Side-chain swaps in a minibinder for a DUF1569 protein

Our target is a DUF1569 domain-containing protein from Litoribacter.

Target sequence: MDKQLFQKLKLLQADQKPSFGIMTPQHMVEHLILTLKLSQGKIQVPTIKPTPEALAIKHNIIVEKENIPRGIQAPGTNGTLLPLRYNSLEEAKAELLKAWQQFELYYFQHTDATNVHPFFGELNYSEWKSFHSKHFQHHFSQFDIDFKH

Starting binder: QITYAELIEKINKKQYKNIMKMIKKLRKKIKNLAANGDDGDDDDDDDDGDDSSKVRKKLLSLIEQLEDLVEVYKL

Structure prediction before any mutation:
């Protein structure tokens, strides 16, 4: 993962337009950073009981390894983007690489930990790692970058 | 048949909407603090950290946390 992420980030350019969705390259990178922080409990969501529909989708993505469909807008966002937090795409790329290493370290240190996914409920390390792989693949595909899981 | 996209939208729409309402309320509170205490003409040495300044920092931190939540509700 670390080696692929480093190589694929080199292909991402600041002025690149997405093939679907509205994210700029830096918005996409910052989105992935926050999702990694979520998986470590650095962002806490309310404890939820996933719906049967959410559990079916979790199973399809995490167990069956199905791709996240292209062209889905986030629920209720209406195409809004949050303000960027890093000064440049290159700074955000460095932070994403660091965030991935921190994710692996967190679960090495807390092997049995779970953290809540807002859609799927509590996920363990294996489930989070599988989700992140599909989620990275989905978002890199916005910029025509093939990300293997 | 409901598509994957429609299922995601149904499940997360209420949570996203509530978080955005909270962000809006907090931004209004910060705006009201600025209107009430916006007479500081001190430009480089205002180290006292009055209660209004501390409240503003806490509200901005809370907004940042809520914006994190909004972002993690996206796919």
């Amino acid at each position: 993962m670390d080696k692929q992420l480093f190589q694929k980030l080199k292909l991402l350019q600041a002025d690149q337009k997405p093939s679907f969705g509205i994210m700029t390259p830096q918005h996409m990178v910052e989105h992935l950073i926050l999702t990694l922080k979520l998986s470590q409990g650095k962002i806490q969501v309310p404890t939820i009981k996933p719906t049967p529909e959410a559990l079916a989708i979790k199973h399809n993505i995490i167990v069956e390894k199905e791709n996240i469909p292209r062209g889905i807008q986030a629920p209720g966002t209406n195409g809004t983007l949050l303000p960027l937090r890093y000064n440049s795409l290159e700074e955000a790329k460095a932070e994403l690489l660091k965030a991935w290493q921190q994710f692996e370290l967190y679960y090495f240190q807390h092997t049995d930990a779970t953290n809540v996914h807002p859609f799927f409920g509590e996920l363990n390390y294996s489930e989070w790692k599988s989700f992140h792989s599909k989620h990275f693949q989905h978002h890199f595909s916005q910029f025509d970058i093939d990300f293997k899981h | 048949q409901i598509t994957y996209a429609e299922l995601i939208e149904k499940i997360n729409k209420k949570q996203y909407k509530n978080i955005m309402k909270m962000i809006k309320k907090l931004r209004k509170k910060i705006k009201n603090l600025a209107a009430n205490g916006d007479d500081g003409d001190d430009d480089d040495d205002d180290d006292d950290g009055d209660d209004s300044s501390k409240v503003r920092k806490k509200l901005l931190s809370l907004i940042e946390q809520l914006e994190d939540l909004v972002e993690v509700y996206k796919l």

Nothing here is measured in a lab: every structure and outcome is a computed prediction.

Trial 1. We begin with N12Q in the binder's first helix, where N12 rests against target P75 and F119. Honestly, the mutant looks like a predicted improvement, and it becomes our reference, the design to beat. Q12 keeps P75, while binder E9 gains a hydrogen bond to the target's Q73 backbone. The longer amide may help the helix settle against that loop.

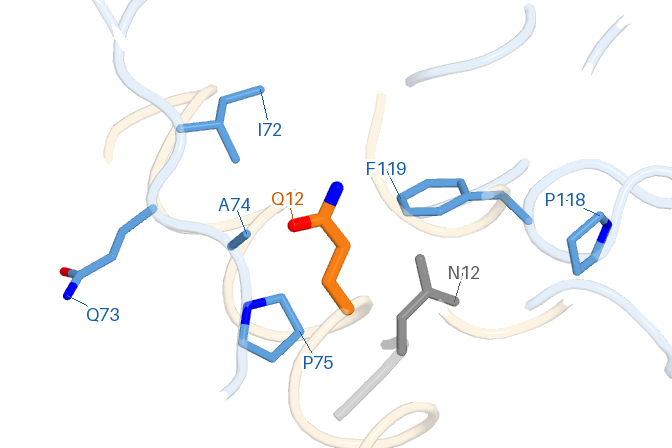
N12Q near target Q73, P75 and F119, with the old side chain gray, the new one orange and target residues blue. In every panel, a dashed line is a polar contact in that particular model; some don't hold up in repeat predictions, and the text doesn't count them.

Trial 2. Next come L69Q and L75Q. In the second helix, L69 touches target V45 and P118; the terminal L75 meets target F119, F120 and F131. Relative to the reference, predicted binding is about equivalent, so neither stays. Q69 hydrogen-bonds to the target's Q44 backbone and Q75 retains F119, perhaps offsetting the lost hydrophobic packing.

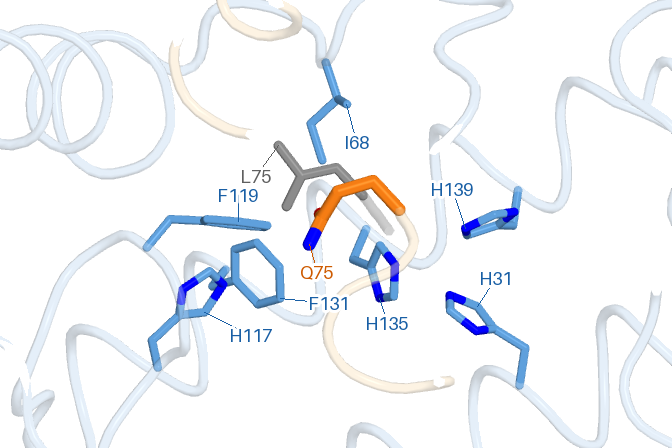
L75Q among target F119, F131 and H139.

Trial 3. Now we pair M22R, at a first-helix position without lasting target contact, with L75I, in that aromatic cluster. The modelled interaction gains strength, and both swaps carry forward. R22 also stays clear, while I75 reaches target I68, I72 and F119, and binder E67 gains a salt bridge to target R85. The branched isoleucine may fit better, though we cannot separate the swaps.

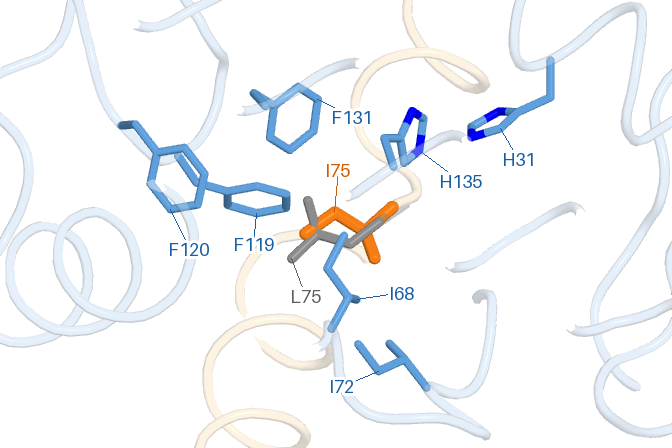
L75I among target I68, I72 and F119.

Trial 4. Take Y16W and E64L. Y16 lies against target P75 and G76; E64, in the second helix, forms a salt bridge with target R85. Compared with the reference, predicted binding is judged better, and we keep both. W16 covers P75, and L64 retains packing and a backbone hydrogen bond to R85. That salt bridge seems dispensable, possibly because binder E67 and D68 also pair with R85.

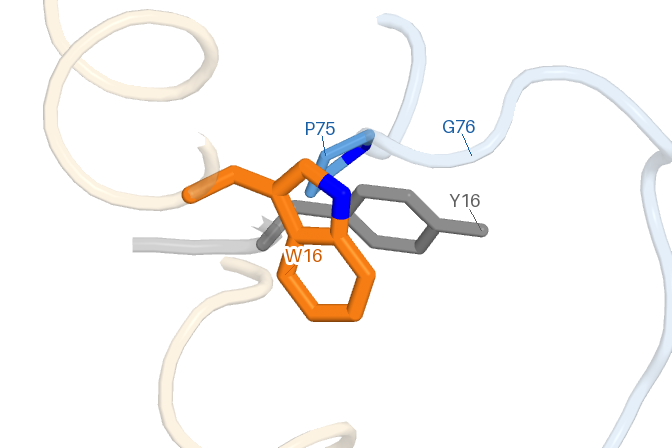
Y16W beside target P75 and G76, with the old binder laid onto the new pose.

Trial 5. Consider I8V and E9K. I8 contacts target I57, P69 and I72, and E9 hydrogen-bonds to the target's Q73 backbone. If we introduce both, we see much looser predicted binding, and the reference stands. V8 loses I57 and P69, K9 moves to P75, and binder positions 9 and 12 both lose their bonds to Q73. Either the shorter side chain or the reversed charge could be responsible.

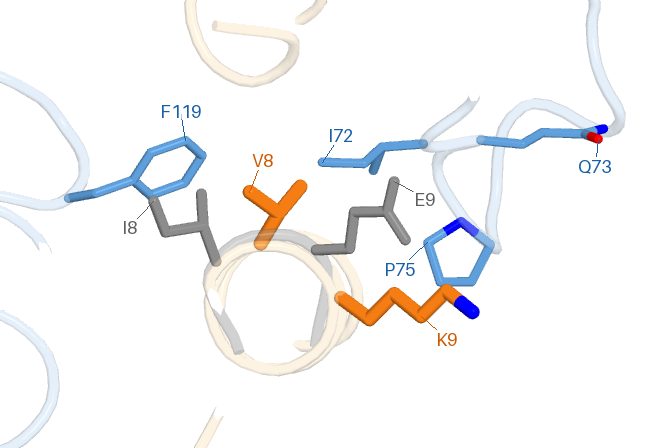
I8V and E9K near target I72, Q73, P75 and F119, with the old binder laid onto the new pose.

Trial 6. Q15V changes a first-helix residue that leans on target F119. Honestly, this looks like a step backward in the model, so we drop it. V15 adds target P118, but binder E9 and Q12 lose their bonds to target Q73. A branched residue here may shift the helix away from those bonds.

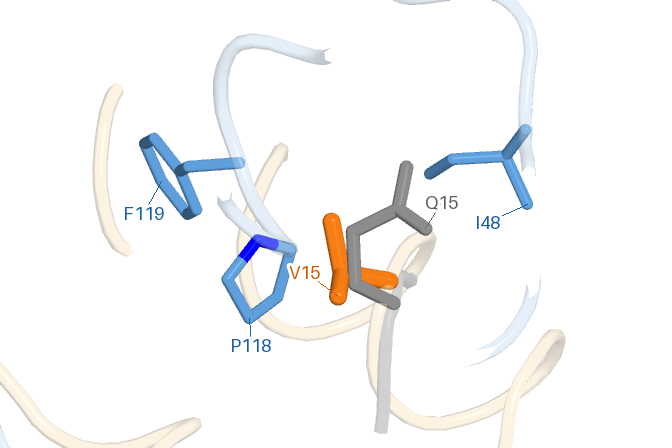
Q15V beside target P118 and F119.

Trial 7. We combine I19F and E67L. I19 touches target P46, while E67 meets target L82 and pairs with R85. Relative to the reference, the pair makes a far poorer predicted binder and is discarded. F19 only grazes P46, and L67 gains target P83 but cannot form the salt bridge. Both losses plausibly matter.

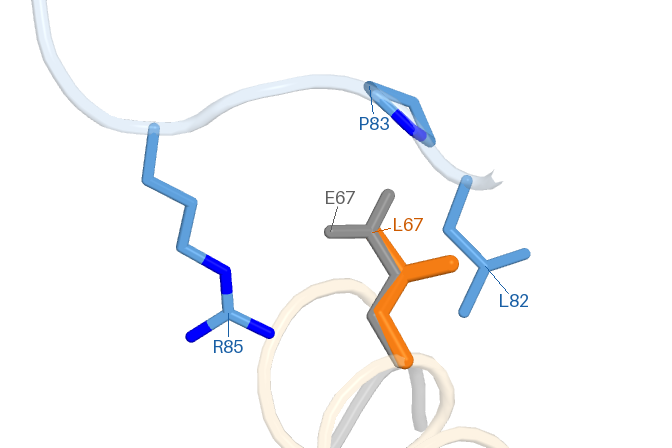
E67L near target L82, P83 and R85.

Trial 8. Here are A5E and I75S. A5 sits against target P69, and I75 against target I68 and I72. The modelled interaction loses a great deal of strength, and we keep neither. The binder has no reliable placement, so we cannot read new contacts. Adding charge to one nonpolar contact while shrinking another could explain it.

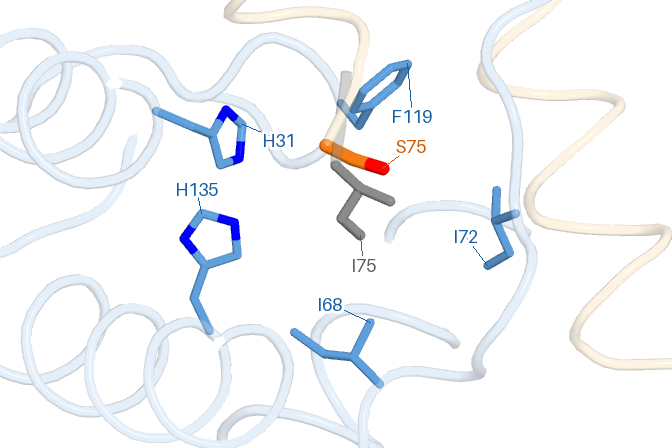
I75S with target I68, I72 and F119.

Trial 9. Now L7M and D68R. L7 lies against target E53 and I57; D68 touches target I43 and pairs with R85. Against the reference, predicted binding is judged much worse, and both are dropped. M7 keeps only I57. R68 sits near positively charged target K37 and R85, and binder E67 loses its salt bridge too. Repulsion is a likely cause, though L7M may contribute.

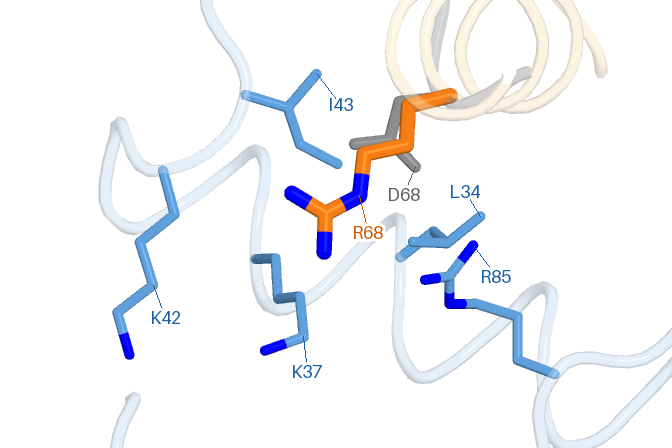
D68R near target K37, I43 and R85.

Trial 10. We try Q15L, at the contact with target F119, and V72F, where the second helix nestles against target L34, L38 and I43. If we introduce these, predicted binding is far looser, so the reference stays. The model cannot place the binder with confidence. Phenylalanine may overfill the valine's space, but position 15 is also suspect.

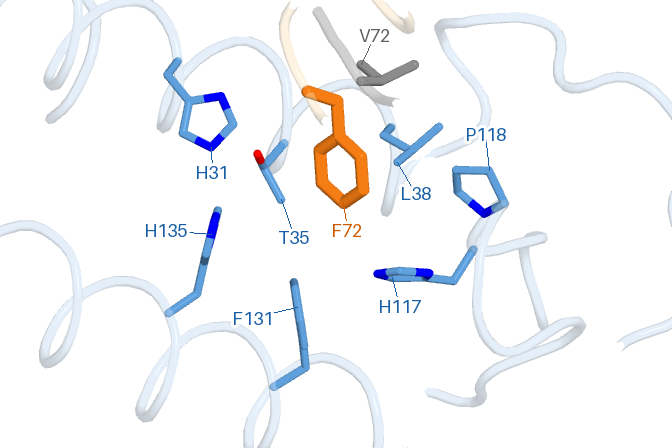
V72F near target L38, P118 and F131.

Trial 11. K74T alters the binder's tail, where K74 touches target A74. Honestly, the prediction looks like a wash, and lysine stays. T74 makes the same contact, suggesting that neither length nor positive charge is essential here.

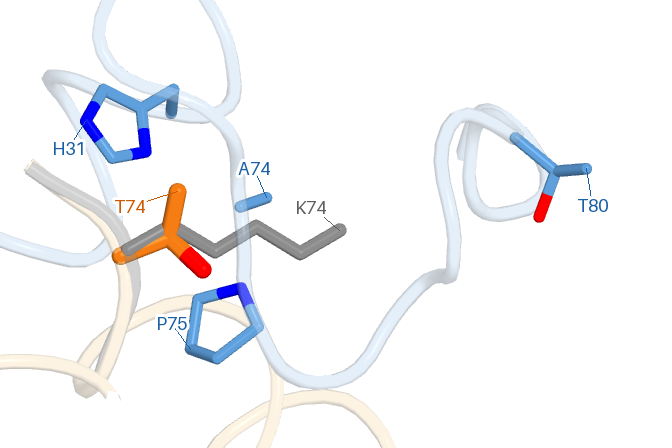
K74T beside target A74 and P75.

Trial 12. Back in the first helix, we make Y4M and K14R. Y4 contacts target I57 and P69, and K14 touches target T51. Relative to the reference, this is a better predicted binder, and both swaps carry forward. M4 keeps P69, while R14 scarcely reaches T51. The contacts do not explain the gain.

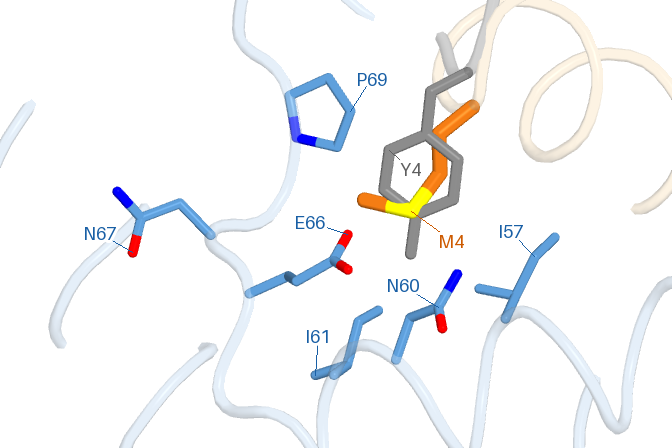
Y4M near target I57 and P69.

Trial 13. I75T revisits the terminal residue, which packs against target I68, I72 and F119 while its backbone hydrogen-bonds to target H31, H135 and H139. The modelled interaction loses strength, so isoleucine stays. T75 retains only the H139 bond. Since glutamine seemed tolerable earlier, threonine's shortness may matter more than its polarity.

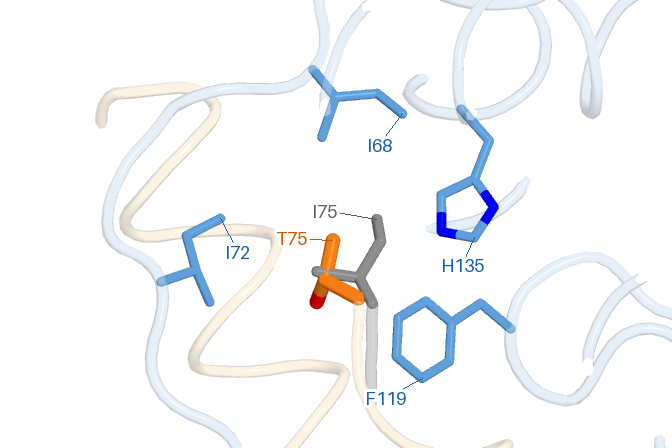
I75T among target I68, I72, F119 and H135.

Trial 14. K74E reverses the charge beside target A74. Against the reference, predicted binding is judged worse, and we drop it. E74 shifts to target P75, and binder E67 loses its salt bridge to target R85. With neutral threonine tolerated, the added negative charge may be what unsettles this already acidic end of the binder.

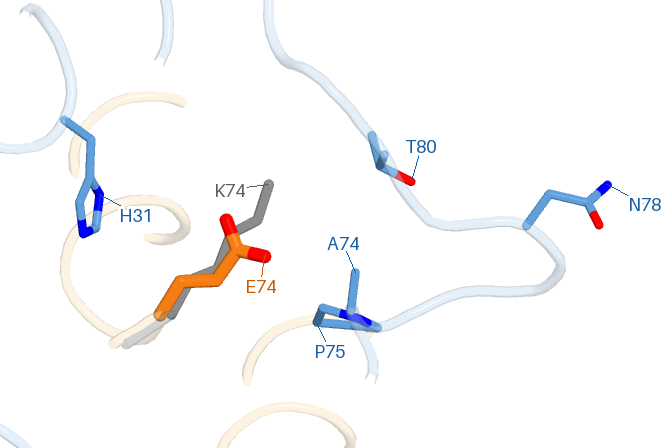
K74E near target A74 and P75.

Trial 15. I19F returns, at the contact with target P46, alongside D45P, in a binder loop with no persistent target contact. If we introduce both, we see much looser predicted binding, and we keep neither. Neither new residue holds onto the target, and binder Q15 loses target F119. Both pairs containing I19F fare badly, which casts suspicion on the bulky ring without isolating it.

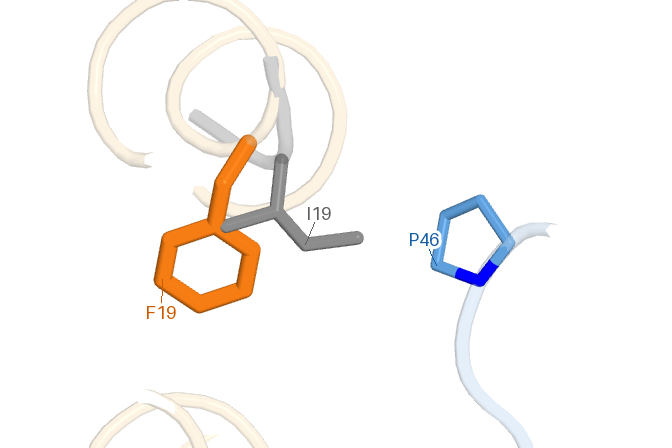
I19F with target P46.

Trial 16. We pair Q15V, at target F119, with Y73I, where the second helix touches target V45 and P118. Honestly, the modelled result looks like a wash, and the reference stands. V15 reaches target I48, P118 and F119, while I73 moves to target P75 and F119. Y73I may offset the cost of Q15V, though the reference has changed since we saw that swap alone.

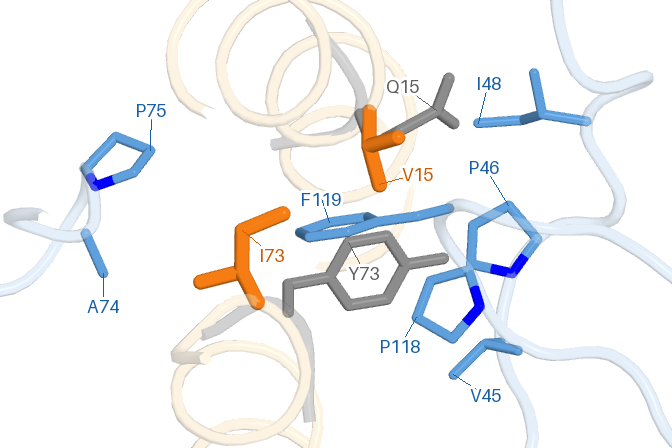
Y73I and Q15V among target I48, P75, P118 and F119.

The best design overall comes from trial 12 and carries Y4M, N12Q, K14R, Y16W, M22R, E64L and L75I. Its interface is modelled with confidence, and its predicted binding is far better than the starting binder's.

Final binder: QITMAELIEKIQKRQWKNIMKRIKKLRKKIKNLAANGDDGDDDDDDDDGDDSSKVRKKLLSLILQLEDLVEVYKI

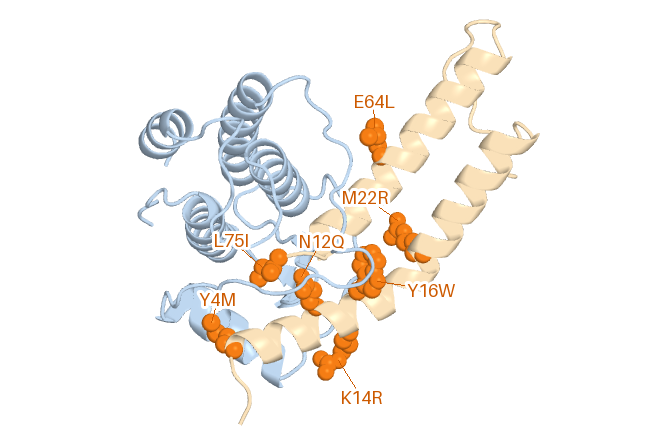
The final complex, with the target pale blue, the binder pale orange and side chains that differ from the start as orange spheres.

So what does this target want? Along the first helix, the predictions favor nonpolar binder residues M4, A5, L7, I8 and I11 against the surface formed by target I57, P69, I72 and F119. Polar E9 and Q12 bond to the target's Q73 backbone, while binder Q15, W16 and I19 cover target F119, P75 and P46, respectively.

At the other end, they favor acidic binder residues at 67 and 68 facing target R85, with leucine acceptable at 64. Binder E71 bonds to target H31, compact V72 fits against target L34, L38 and I43, and I75 supplies hydrophobic packing while its backbone meets the target's histidines.

Single swaps argue against valine at binder position 15, glutamate at 74 and threonine at 75. Less certainly, because the evidence comes from pairs, the predictions discourage phenylalanine at 19 or 72, shrinking position 8, adding charge at 5, and giving up the acids at 9, 67 or 68.